# Binding the Terminal Strand of a Sulfur Carrier Protein

An arginine sits just ahead of the hydrophobic final strand of our target, the molybdopterin synthase sulfur carrier subunit from the TACK group. It offers a binder a positive charge beside a stretch of greasy side chains.

Target sequence: MVDCVHVDVVFVQEFLEEIGKHKLTLCIPRNRATVKDLIEYLDSKLKPGFKNLILDDSGNVRYPISIMVNGRRIDFLEGLDTRLKEGDRVCFSPRALFVV

Starting minibinder, 74 residues: SFSEETVPFEMEGFTDARIRVVRVDGRAFLIPSARRDGKTYIMIEPFPPDAKDLPALMRKAIEHFKSNVSALLN

Here is the predicted structure of the unmutated complex.
């Protein structure tokens, strides 16, 4: 059994419609627990095509999508390379959302 | 050109809940915001500048804002 990090994931609006669930708790392999890894996990395990909804052909987050870890935009962290910790909460919103 | 209109709304557990209607250079935006625990939450949502039913668009933007903030906090 691979040791994992438990992450809470929240989907809003159009992402809720695409995924079919508002909240999930996922067990992500500890050695592959970045925001990018989470996106790939969701794409492979839950909804094929999810990665293409979030990322453009260059691998950047599509405007105006907001990705937040514990209420902070990943732009103010390490972007897609932001590492997730046990109990972290990740929100995917299709809207430009800010906390200041 | 620039114009701005501000309309307050009710949001339980928050202060200074307001939605701004901003028009700049032919673009239009609905910008709801509210404060809680020393933080200001802001959403920016574009809308067609020639929309006929602005009050309905404002209500929808407020609903979207509340849903997004709830997702961050809950």
């Amino acid at each position: 059994m691979v040791d994992c990090v438990h992450v809470d994931v929240v989907f809003v609006q159009e992402f809720l419609e695409e995924i079919g669930k508002h909240k999930l708790t996922l067990c992500i392999p500890r050695n592959r627990a970045t925001v990018k890894d989470l996106i790939e996990y969701l794409d492979s395990k839950l909804k094929p095509g999810f990665k293409n909804l979030i990322l453009d052909d260059s691998g950047n987050v599509r405007y105006p999508i907001s990705i937040m870890v514990n209420g902070r935009r990943i732009d103010f962290l390490e972007g897609l390379d932001t590492r997730l910790k046990e109990g972290d909460r990740v929100c995917f919103s299709p809207r430009a959302l800010f906390v200041v | 050109s620039f114009s701005e209109e501000t309309v307050p709304f009710e949001m339980e557990g928050f202060t200074d809940a307001r939605i701004r209607v901003v028009r700049v250079d032919g673009r239009a935006f609905l910008i709801p915001s509210a404060r809680r625990d020393g933080k200001t939450y802001i959403m920016i949502e574009p809308f067609p500048p020639d929309a006929k039913d602005l009050p309905a668009l404002m209500r929808k933007a407020i609903e979207h804002f509340k849903s997004n903030v709830s997702a961050l906090l809950n």

All structures and outcomes here are computed predictions about the interface, not measurements.

The binder's fourth strand pairs with the end of the target, its T40, I42 and I44 forming backbone hydrogen bonds with target V100, F98 and A96. Binder E45 makes a salt bridge with that arginine, R95, while the binder's helix runs past target Q13 and L97. Each candidate mutates the baseline, the best design so far, which changes only when a candidate beats it.

## The helix and the paired strand

Problem: In which direction does H64Q in the binder push predicted binding?

Solution: Downward. H64 rests against target Q13 and shares a hydrogen bond with it that involves the backbone. With glutamine, the binder cannot be placed reliably, so we can only infer that the histidine ring is useful here.

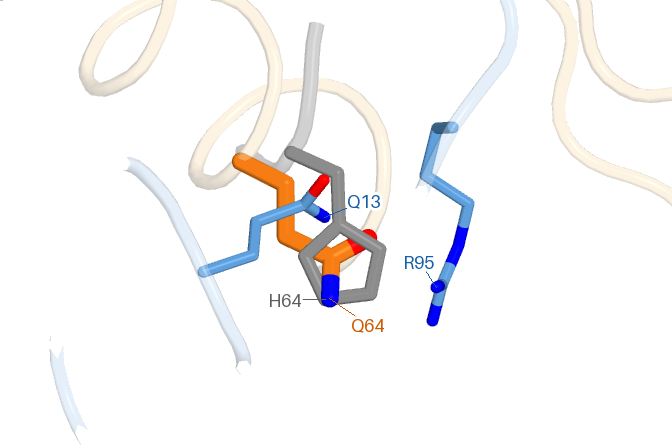
H64Q beside target Q13 and R95, with the old side chain gray, the new one orange and target residues blue. In every panel, a dashed line is a polar contact in that particular model; the text follows the consensus of the predictions, so the two can differ.

Problem: If you try I42L with L72Q, what outcome would you anticipate?

Solution: A predicted decline. In the baseline, I42 pairs with the backbone of target F98, and L72 nestles against target M68, C91 and L97. The candidate has no dependable bound arrangement, and this pair alone cannot tell us which mutation is responsible.

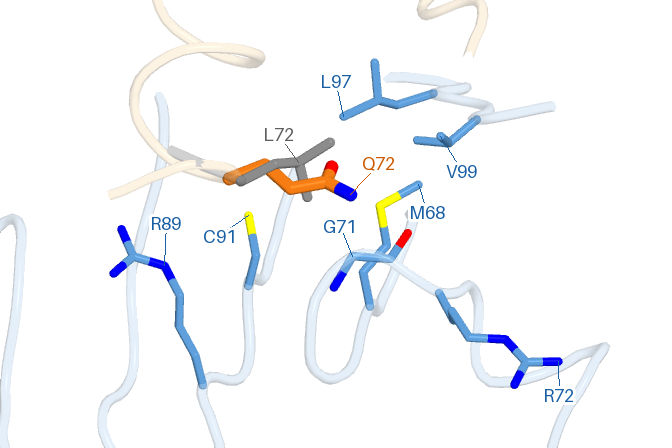
L72Q, laid onto the earlier design's pose, near target M68, C91 and L97.

Problem: Does the candidate with I44W and S67Y show enhanced predicted affinity over the baseline?

Solution: No, greatly diminished. Binder I44 lies against target F98, while S67, on the helix, only grazes target V12 and Q13. The large aromatic replacements may crowd the interface, but no trustworthy complex emerges to confirm it.

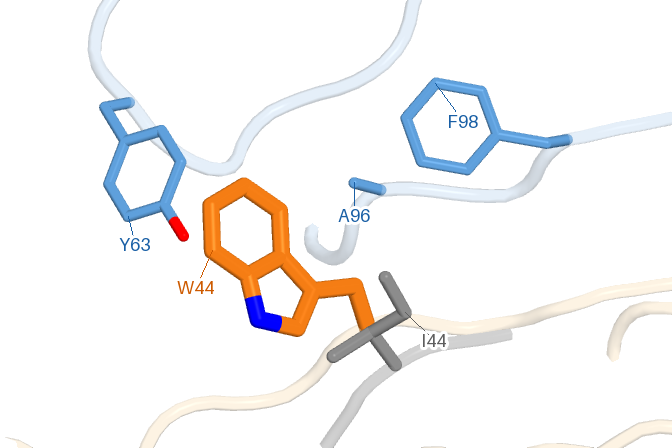
I44W with target Y63, A96 and F98.

Problem: Which way does K39V move computed binding?

Solution: Sharply downward. K39, early in the binder's fourth strand, leans on target V99, and with valine the docking becomes uncertain. Valine usually suits strands, but this position may need a longer side chain or a polar tip.

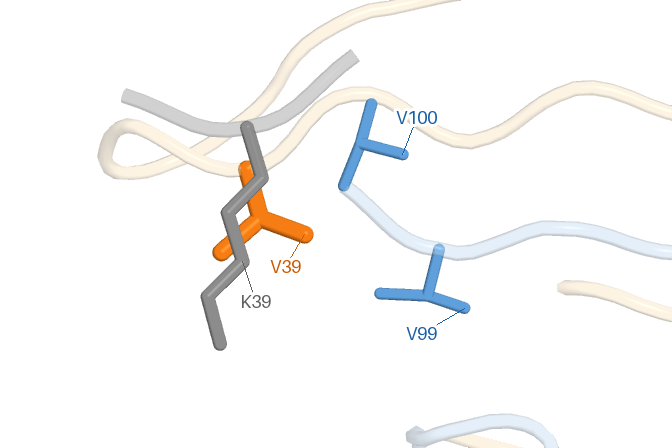
K39V with target V99 and V100.

Problem: What would you expect from I44F?

Solution: A large predicted decline. We might imagine phenylalanine stacking on target F98, where isoleucine now packs, yet no convincing complex forms. Perhaps the compact isoleucine better supports the backbone bond to target A96.

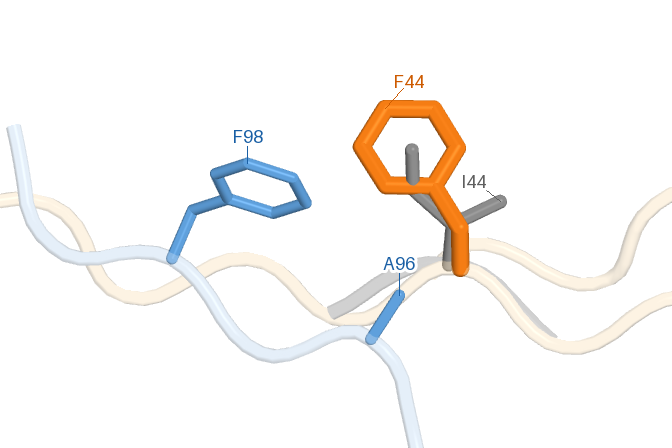
I44F with target A96 and F98.

Problem: Does L72Q alone enhance modelled affinity?

Solution: No, it is greatly diminished, and the binder's placement is unresolved. A polar amide probably suits the hydrophobic patch of target M68, C91 and L97 poorly. The contacts do not explain why the loss is milder alongside I42L.

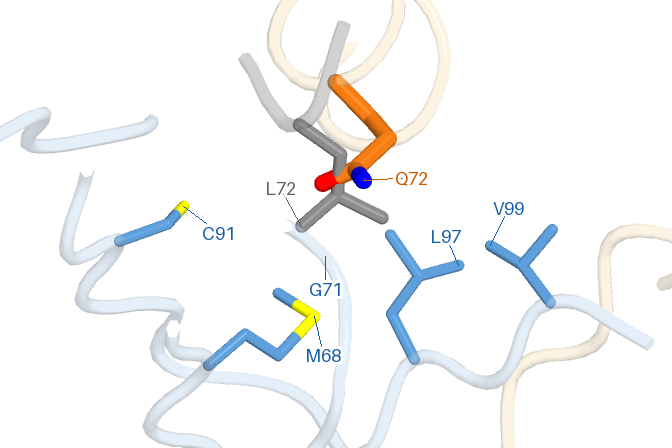
L72Q with target M68, G71, C91, L97 and V99.

## Around target R95 and F98

Problem: In which direction does I44L push predicted binding?

Solution: Steeply downward, leaving no reliable picture of the contacts with target A96 and F98. Leucine matches isoleucine in size and greasiness, so shape is the likely issue. Isoleucine branches right next to the backbone, which favors a strand conformation.

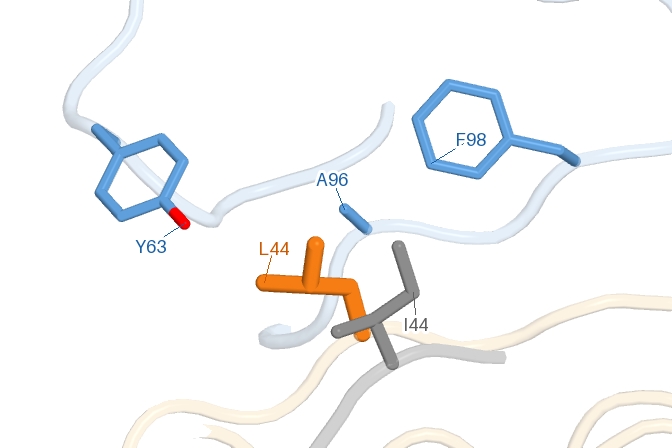
I44L with target Y63, A96 and F98.

Problem: If you try M43L in the binder, what do you anticipate?

Solution: A predicted improvement, and M43L joins the baseline. Methionine lies against target R95; leucine keeps that contact and adds target L97, although binder L72 loses touch with target C91. The branched, less flexible leucine plausibly fills this space more snugly.

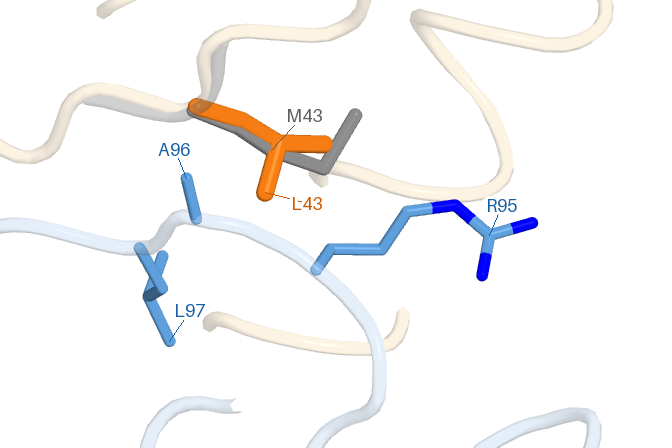
M43L with target R95, A96 and L97.

Problem: Does N68H show enhanced computed affinity over this baseline?

Solution: No, greatly diminished. From the binder's helix, N68 hydrogen-bonds to target Q13 and S93 and touches target L97. The histidine candidate finds no credible fit, suggesting that a bulkier ring cannot reproduce the small amide's geometry.

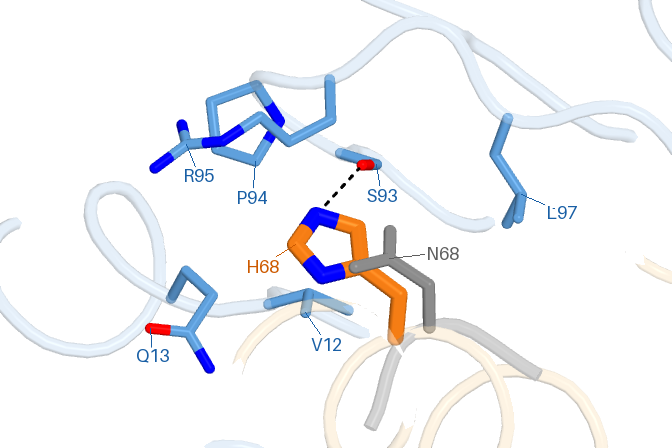
N68H with target Q13, S93, R95 and L97.

Problem: Where do I44F and A71E together send predicted binding?

Solution: Far downward, with no dependable complex. Binder A71 sits against target V12 and has a backbone hydrogen bond with target R89. Since I44F is already damaging alone, we learn little about glutamate here.

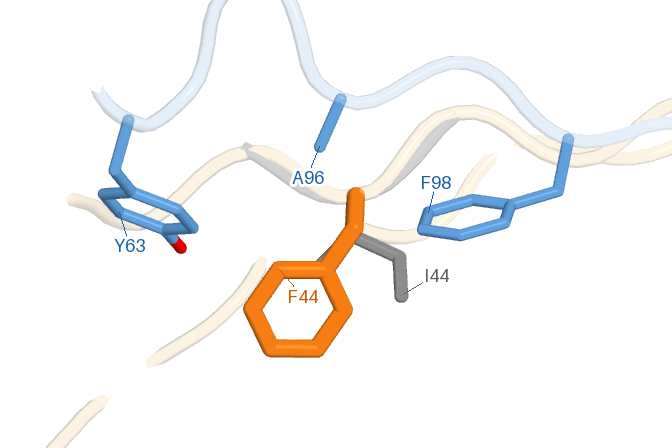
I44F, laid onto the earlier design's pose, with target Y63, A96 and F98.

Problem: What outcome would you anticipate from I44L with E45Y?

Solution: A large predicted decline, with the docking in doubt. Binder E45 lies along target R95 and pairs with its charge, which neutral tyrosine cannot do. That loss may hurt, but I44L alone could account for the result.

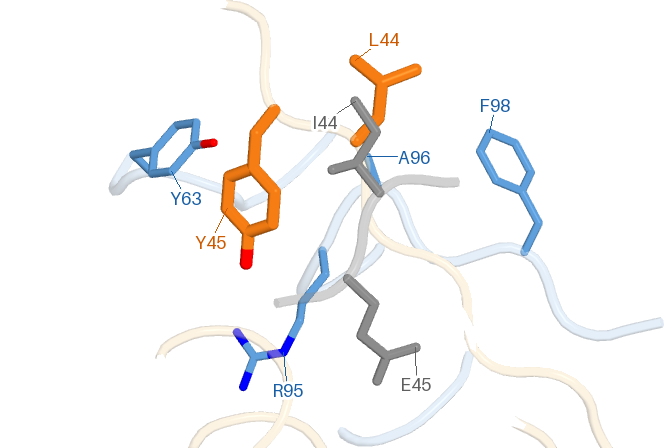
I44L and E45Y with target Y63, R95, A96 and F98.

Problem: Does I42L by itself enhance predicted affinity?

Solution: No, it is diminished. Leucine keeps the backbone bond to target F98 and even adds packing against that residue, so the contacts do not explain the decline. Isoleucine's stronger preference for strands is one possible reason.

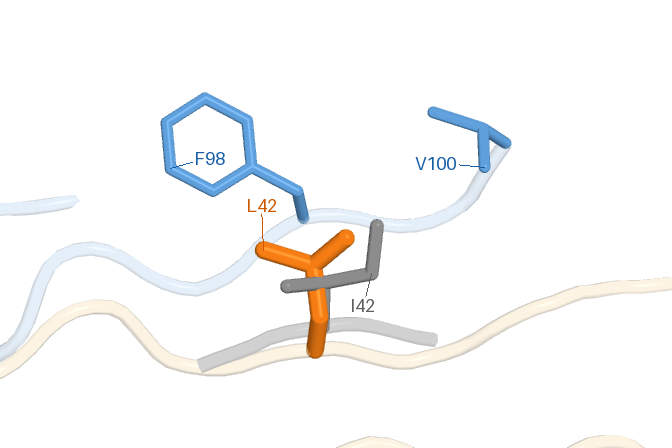
I42L with target F98 and V100.

Problem: In which direction do L43Q and N74Q push modelled binding?

Solution: Sharply downward. Binder L43 presses on target R95 and L97, while the terminal N74 has backbone hydrogen bonds with target K23 and R89. The candidate cannot be positioned with confidence. Lost hydrophobic packing is a reasonable guess, but neither mutation is tested alone.

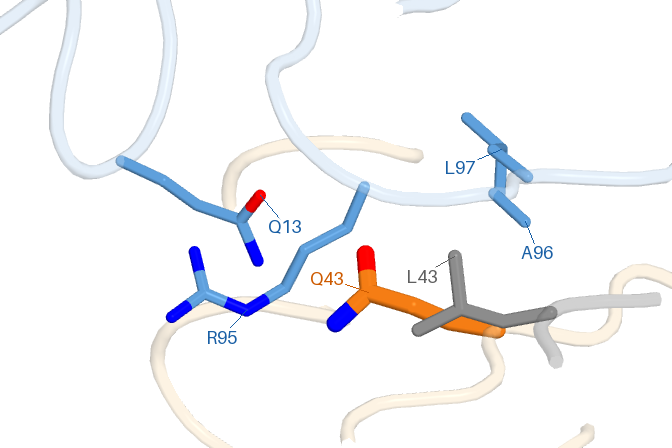
L43Q with target Q13, R95, A96 and L97.

## Target Q13 and the strand's tip

Problem: If you try K39Q with S67E, what would you expect?

Solution: A large predicted improvement, and both mutations enter the baseline. Q39 preserves the packing against target V99. Where serine only skims target V12 and Q13, the longer E67 hydrogen-bonds to Q13, and binder L72 also regains target C91. The new bond is a tempting explanation, but the credit belongs to the pair.

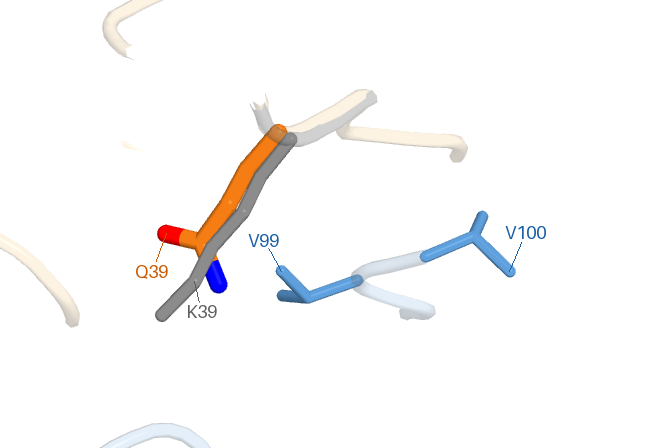
K39Q with target V99 and V100.

Problem: Does H64N show enhanced predicted affinity over the new baseline?

Solution: No, comparable, so histidine stays. By now H64 packs and hydrogen-bonds with both target Q13 and R95, whereas asparagine only bonds to Q13. Elsewhere, binder E67, N68 and A71 gain packing against target Q13, R95 and V12 respectively, while binder E45 and L72 lose theirs against target R95 and L97. Gains and losses appear to cancel.

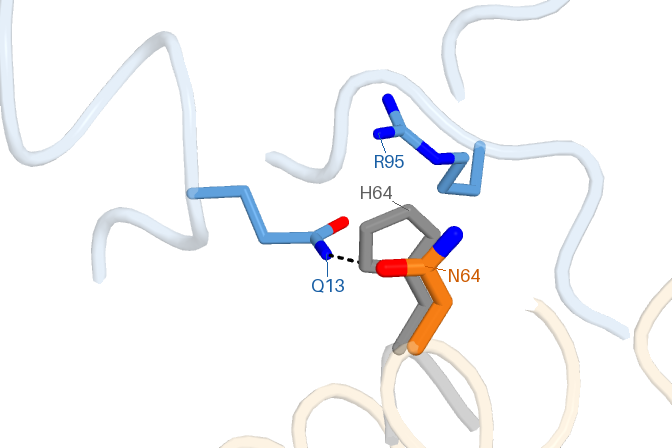
H64N with target Q13 and R95.

Problem: Which way does N68G in the binder push computed binding?

Solution: Downward. Glycine gives up the hydrogen bonds to target Q13 and S93 and scarcely reaches target L97, while binder E45 loses its packing against target R95. Together with N68H, this suggests that asparagine's size and polarity both matter.

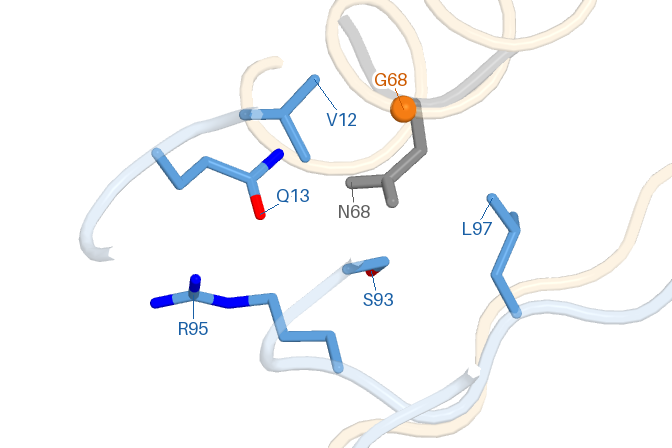
N68G with target Q13, S93, R95 and L97.

Problem: What do you anticipate from G38S?

Solution: Essentially no predicted change, so glycine stays. With either residue, this binder loop position merely brushes target V100, probably leaving a small side chain little to contribute.

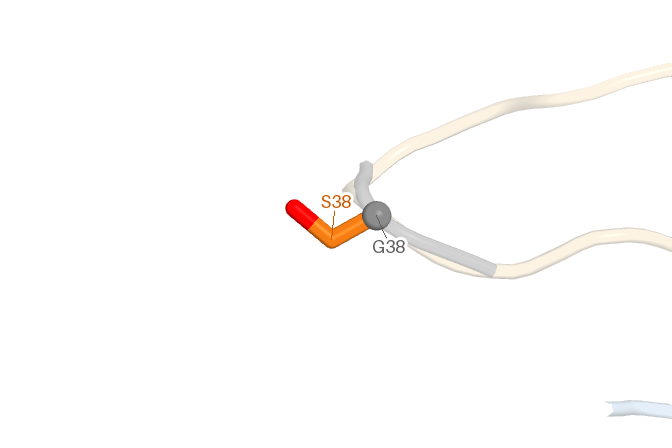
G38S, with no target residue close enough to be drawn.

## The whole interface

The best design carries K39Q, M43L and S67E. It is predicted to bind far better than the starting design, and its interface is modelled with confidence.

Final sequence: SFSEETVPFEMEGFTDARIRVVRVDGRAFLIPSARRDGQTYILIEPFPPDAKDLPALMRKAIEHFKENVSALLN

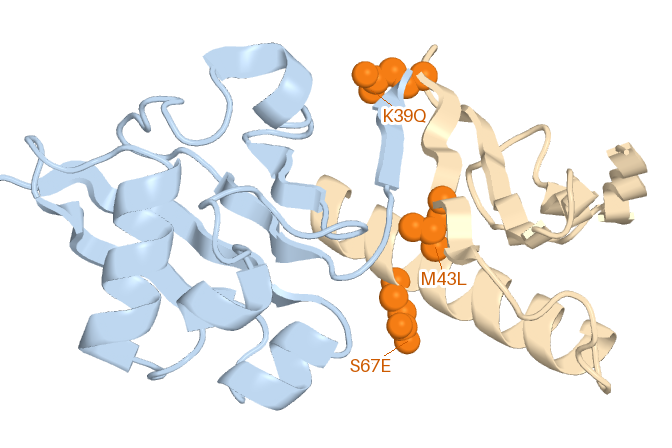
The final complex, with the target pale blue, the binder pale orange and the side chains changed from the start as orange spheres.

What does this target want from a binder? The predictions favor a strand paired with the backbone of target A96, F98 and V100. On that binder strand, they favor isoleucine at 42 and 44, leucine at 43 against target R95 and L97, and glutamate retained at 45 for the salt bridge. Glutamine at 39, against target V99, is favored together with glutamate at 67, which reaches target Q13.

Elsewhere on the binder's helix, the predictions favor histidine or asparagine at 64, asparagine at 68 to bond with target Q13 and S93, and leucine at 72 for the hydrophobic patch. They argue against valine at 39, aromatics at 44, glutamine at 64 or 72, and histidine or glycine at 68. Even the modest step from isoleucine to leucine at 42 or 44 is expected to weaken binding.